# Designing a minibinder against phosphoserine phosphatase

The target was phosphoserine phosphatase from *Idiomarina loihiensis*.

Target sequence: MKHSSGLIVFDMDSTLIHIECIDEIARLNNRYTKVSAITEAAMRGEIDFAESLTQRVACLEGIKESDLESLFSPIPFNPGAKELIQALQAAGWKTALVSGGFTWFANRVQAALNLDAVVANQLEVADGCLTGKVLGDIVDAQVKAEQLQQLAGHWNIPPDRTVAVGDGANDGLMLKAAAVGIAFNAKPALQAIADYSVNSNNLLEILGCLKQSELIEPVI

Starting binder: MSPLEFNREREAENIEVLRKLDAGEPVLDKNGELAATPSDRARERRNAEVRLAHARAMIAEKEAQ

Here is the predicted structure of the unmutated complex.
């Protein structure tokens, strides 16, 4: 425990996994057009993240929880996910997932990768179906940054040994809160504020960024 | 819809994205924004390729059962 050498925090959707779970849930029941219109409104600044998430989840009312299994059998990891996490854990790192996505998916990612922590939004389920509601406080960009800092404090990780990885606008504050921010397969706006950009879907390339920043020892 | 039908639709959608990219036709990202630059289009190609491979693997597994 005292020899943990860092903390790495990942976003889930389009980072650890190659899908956006809310979009794929919507596609299962022919609701993607409505959901995507809400996403577009949020990107134009017409509604904030919390409003967008609430409205998009409302579109999912009545979808069977059992249908979600199809999205994660197997889990749609980006290439290199398991290898990266295994290498970091072997080096004594704490690994965490902090996501604006959903605990139904994040908990399964956690189990598959043996992640030390997960923070995500909770979909309400009643009678085996999504109710269209999100339970509790929403994990937005600010909450992601705060959770990175809280996890580092909880595990006594020095602030200069924290890493954040994300792909989207919702990750900007988290990337800036970490000592090293990595834009993974991301648009130029996020690349501009990150310390490193990985322009591929292969998560194992992140080890190179950590070596260049001298956060881990070269292994071979 | 069934897992097999779902993955066949995902396969078809990603094949179409790749066709559009090859043809120079407009492609929108997950946020509804046009993939305008070569870098944007390369990112959409990488995404489509990974998703297509995943869908095909799922289809092959289901058909073997």

All complexes were predicted, and every effect on binding was computed from those models rather than measured.

## The central loop and the flanking helices

E33W/H54F was predicted to bind far worse than the starting design, which remained the template. In the binder's loop, Glu33 had formed a salt bridge with target Lys187, whereas Trp33 lay against target Met43. On helix 2, Phe54 kept the histidine's contacts with target His18, Pro74 and Pro76 and added Ile75. The lost charge pair was a plausible cause, but neither change was tested alone.

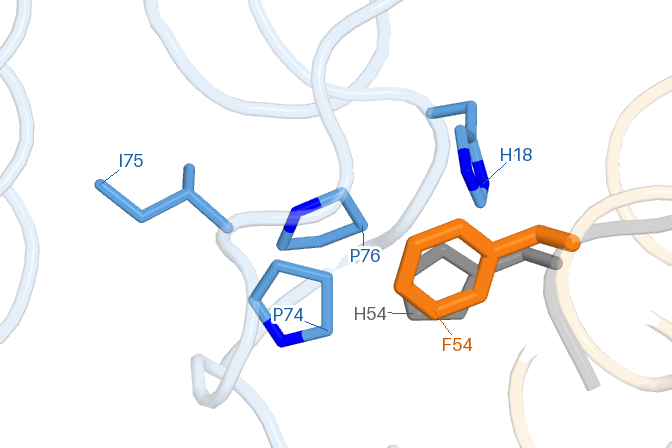
H54F beside target His18, Pro74, Ile75 and Pro76, with the old side chain gray, the new one orange and target residues blue. The close-ups each come from a single predicted structure, whose polar contacts are dashed; some don't hold up in repeat predictions, and the text doesn't count them.

With F6Y, computed binding went up, and this mutant became the template. The ring on helix 1 still rested against target Leu28 and Leu71, while the tyrosine added a hydrogen bond to target Glu24. That polar link apparently helped, even though binder Arg10 lost its salt bridge to the same glutamate.

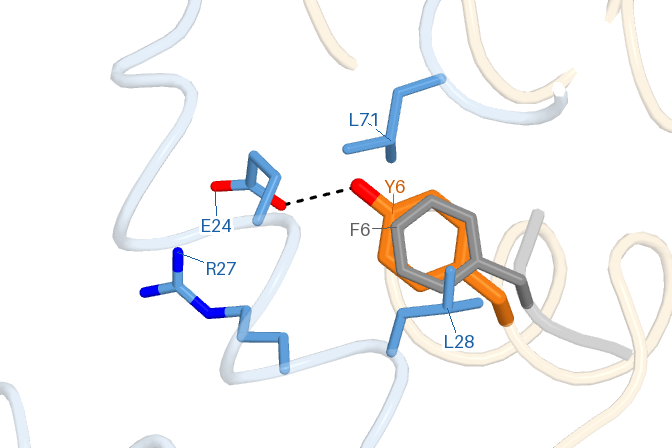
F6Y with target Glu24, Arg27, Leu28 and Leu71.

Y6T was predicted to be neutral, so Tyr6 stayed. Threonine gave up the tyrosine's contacts but hydrogen-bonded to target Ser70, and binder Arg10 regained its bridge to target Glu24. A hydroxyl able to find a partner may therefore have mattered more here than a ring.

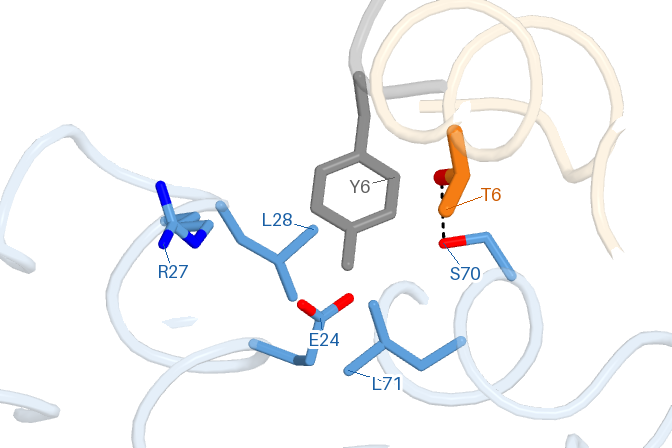
Y6T with target Glu24, Leu28, Ser70 and Leu71.

## The loop and helix 2 around target Lys187 and Asn201

N31F made the design far less likely to bind, by the model. Loop residue Asn31 had touched target Met43, and the phenylalanine also reached target Lys187. Binder Asp29 and Glu33 both lost their salt bridges to that lysine, suggesting that the nonpolar ring had intruded on a charged cluster.

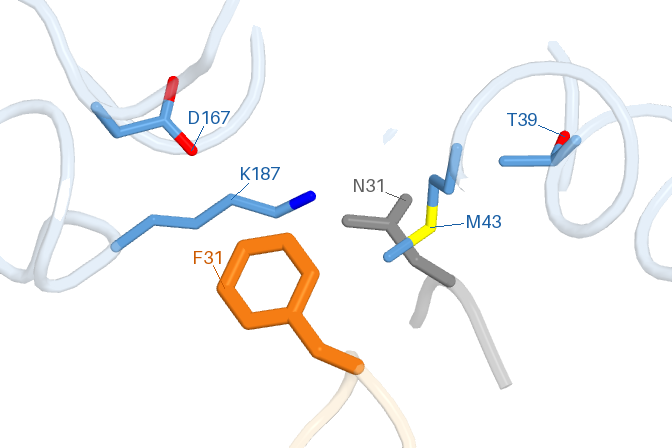
N31F among target Thr39, Met43, Asp167 and Lys187.

Predicted affinity decreased with N31K/H54F, which was also set aside. Lys31 still met target Met43, and Phe54 retained target His18, Pro74 and Pro76, so these contacts did not explain the decline. A positive charge near target Lys187 may have been unfavorable, although H54F could equally have been responsible.

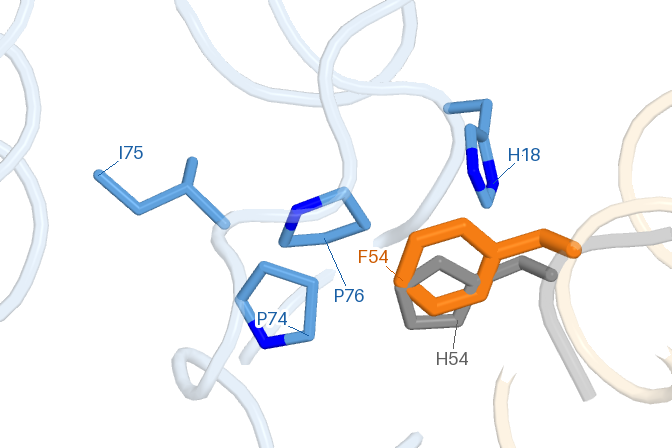
H54F with target His18, Pro74, Ile75 and Pro76.

For K30I/V50E, computed binding fell steeply, and the model could no longer place the binder reliably. In the template, loop residue Lys30 formed salt bridges with target Glu20 and Asp167 and a hydrogen bond with Ser14, none of which an isoleucine side chain could supply. Glu50 meanwhile put a charge where valine had fitted against target His18 and Asn201. Either change could have done the damage.

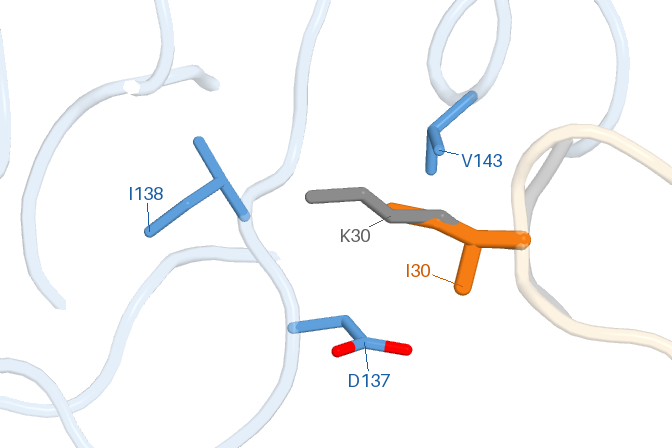
K30I near target Asp137, Ile138 and Val143, with the old binder laid onto the new pose.

V50T left predicted affinity essentially unchanged and was not kept. Threonine, similar in shape to valine, stayed against target His18 and hydrogen-bonded to target Asn201. This helix 2 site seemed to accept a small, uncharged polar group.

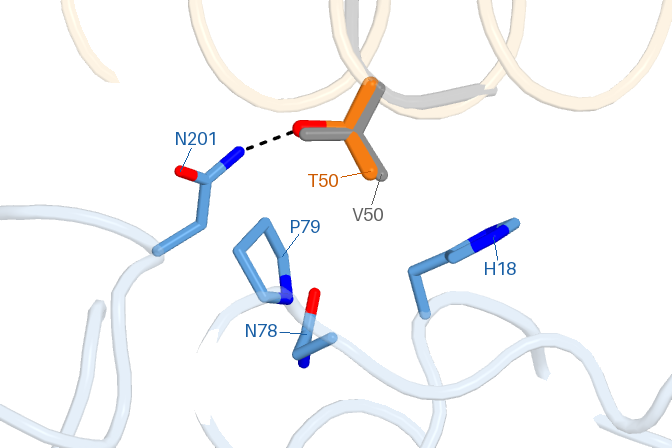
V50T with target His18, Asn78, Pro79 and Asn201.

L28K/N31D was predicted to bind slightly better and became the template. Binder position 28 had no lasting target contact before or after. Asp31 remained against target Met43 and gained a salt bridge to target Lys187, joining binder Asp29 and Glu33. The added acid was the more obvious explanation, though no mutant isolated it.

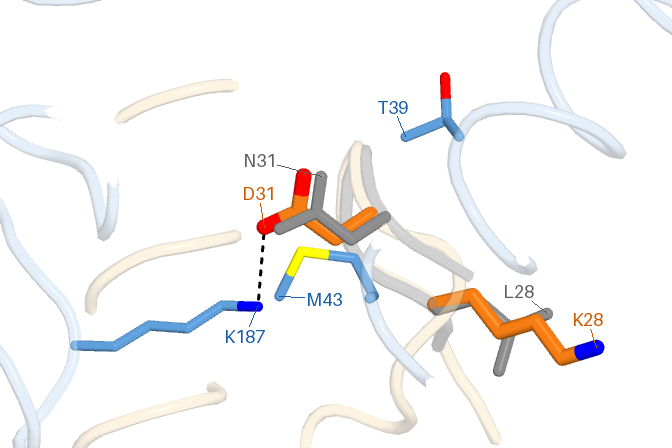
N31D and L28K with target Thr39, Met43 and Lys187.

D29W/R46K was predicted to be strongly deleterious, and its modelled arrangement was uncertain. The mutant removed a loop acid paired with target Lys187, along with a helix 2 arginine that had hydrogen-bonded to target Asn185 and lain against Asn199 and Ser200. Lysine preserved the charge but lacked arginine's broad hydrogen-bonding group. The two effects could not be separated.

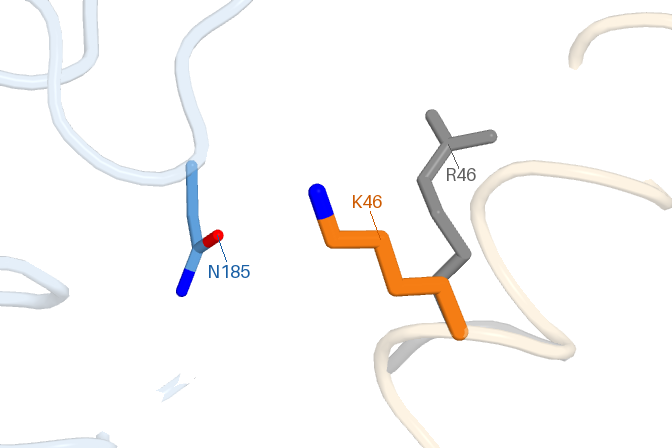
R46K near target Asn185, with the old binder superimposed on the new pose.

Computed binding held steady with D31S/M58K, and the template stood. Ser31 kept target Met43 but lost the bridge to Lys187, suggesting that this charge pair was dispensable. On helix 2, Lys58 exchanged methionine's packing against target Ser73 and Pro74 for a hydrogen bond to the Ser73 backbone, which may have compensated.

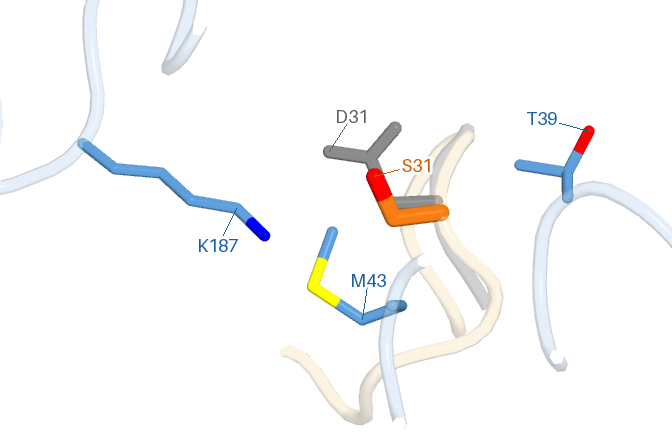
D31S with target Thr39, Met43 and Lys187.

## Charged side chains across the interface

E13D was about as likely to bind as the template, by the model, and was not adopted. Glu13 on helix 1 had only grazed target Arg27, and the shorter aspartate made no persistent contact. There was apparently little to lose.

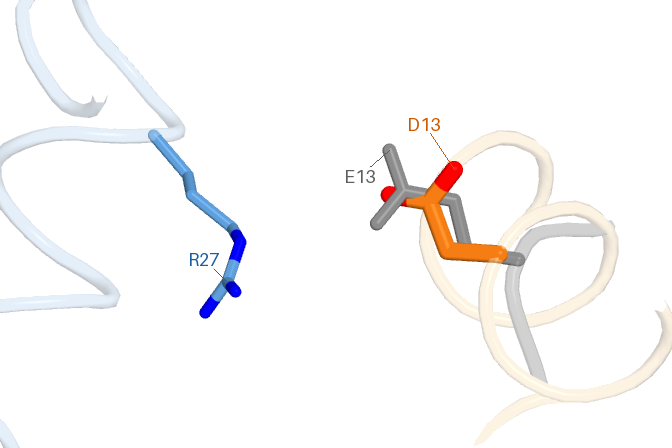
E13D beside target Arg27.

Predicted affinity decreased sharply with R43Y. Like the arginine, the tyrosine on helix 2 lay against target Asn185, Ala186 and Lys187. However, the salt bridges from binder Lys30 to target Glu20 and from binder Glu33 to target Lys187 disappeared. The rigid ring probably disturbed the nearby loop in a way that the flexible arginine had not.

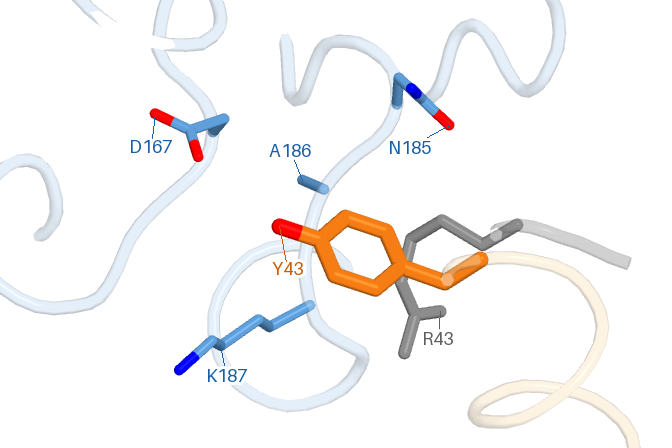
R43Y with target Asp167, Asn185, Ala186 and Lys187.

D29N made no appreciable difference to computed binding, and Asp29 was retained. The neutral amide lost the salt bridge and merely brushed target Lys187. Binder Asp31 and Glu33 still paired with that lysine and presumably covered the loss.

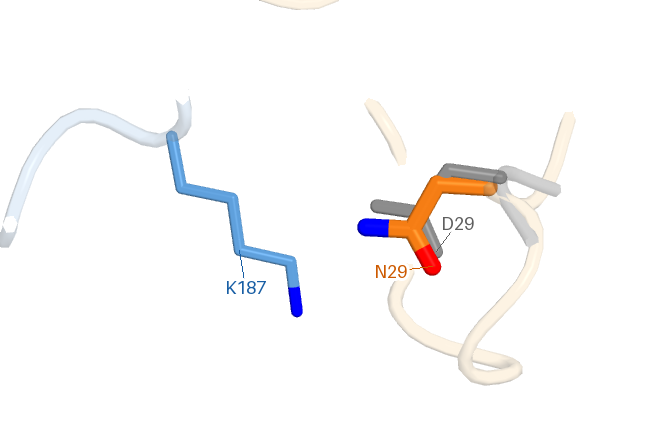
D29N beside target Lys187.

## The rim of the interface

E13Y/G32Y was predicted to bind far worse, with no dependable placement of the binder. Glu13 and Gly32 had only skimmed target Arg27 and Glu40, respectively, so lost contacts offered little explanation. One or both tyrosines may have been too bulky for their surroundings.

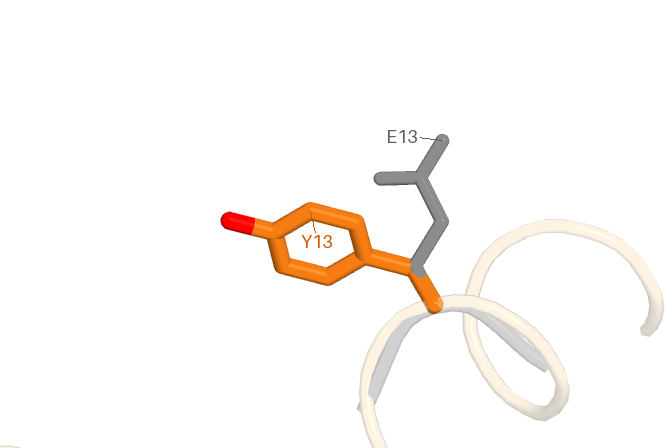
E13Y with the old binder laid onto the new pose and no target residue close enough to draw.

M58V was predicted to be beneficial and became the template. Methionine had rested against target Ser73 and Pro74, which the shorter valine scarcely reached. No new contact accounted for the gain. A compact side chain may have suited this edge better than the long, flexible methionine or lysine.

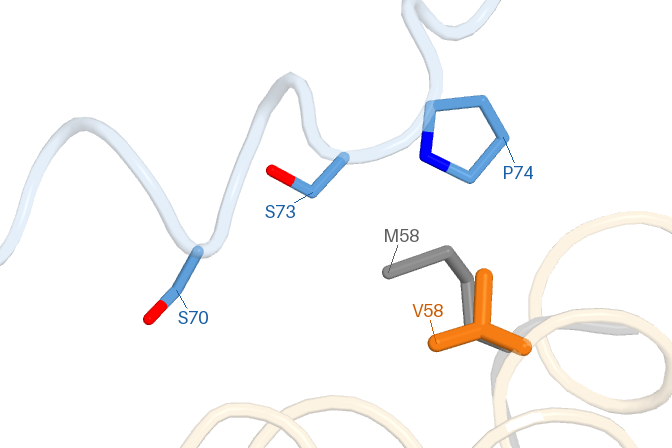
M58V with target Ser70, Ser73 and Pro74.

With D31S/G32H, predicted affinity stayed about level, and neither change was carried forward. His32 hydrogen-bonded to target Tyr32 and settled against it and target Ser36, Thr39 and Glu40. These gains may have been offset by the loss of salt bridges from binder position 31 to target Lys187 and from binder Lys30 to target Glu20. The loop evidently did not require glycine, at least beside Ser31.

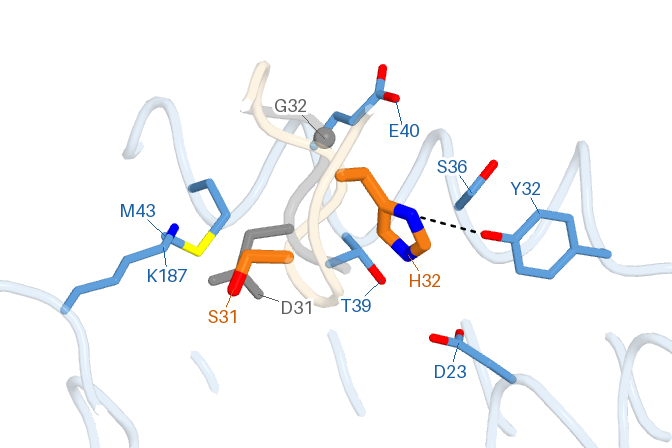
G32H and D31S with target Tyr32, Ser36, Thr39, Glu40, Met43 and Lys187.

## The interface as a whole

The best design carried F6Y/L28K/N31D/M58V. It was predicted to bind far better than the start, and its interface was modelled with confidence.

Final binder: MSPLEYNREREAENIEVLRKLDAGEPVKDKDGELAATPSDRARERRNAEVRLAHARAVIAEKEAQ

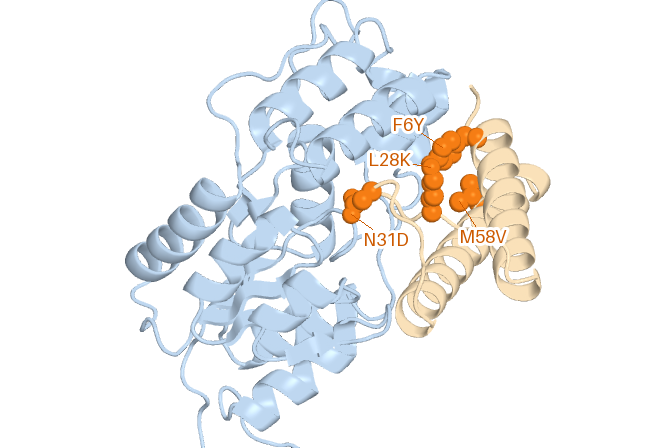
The final complex, with the target pale blue, the binder pale orange and side chains that differ from the start as orange spheres.

For this target, the predictions favored a binder loop with complementary charges: Lys30 facing target Glu20 and Asp167, and acids at positions 29, 31 and 33 around target Lys187. A small neutral polar residue was tolerated at either 29 or 31. On helix 2, the favored design held Arg43, Arg46 and Asn47 around target Asn185, with Arg51, His54 and a small uncharged residue at 50 against target His18. At the edges, the models preferred a hydroxyl-bearing side chain at binder position 6 and a compact valine at 58.

The clearest changes to avoid were phenylalanine at binder position 31 and tyrosine at 43, each of which broke modelled salt bridges around the loop. Replacing Lys30, Glu33, Arg46 or His54 also looked risky, as did Trp29, Glu50 and tyrosines at 13 and 32, although that evidence came only from paired changes. Above all, the predictions favored keeping aromatic bulk out of the charged network around target Lys187.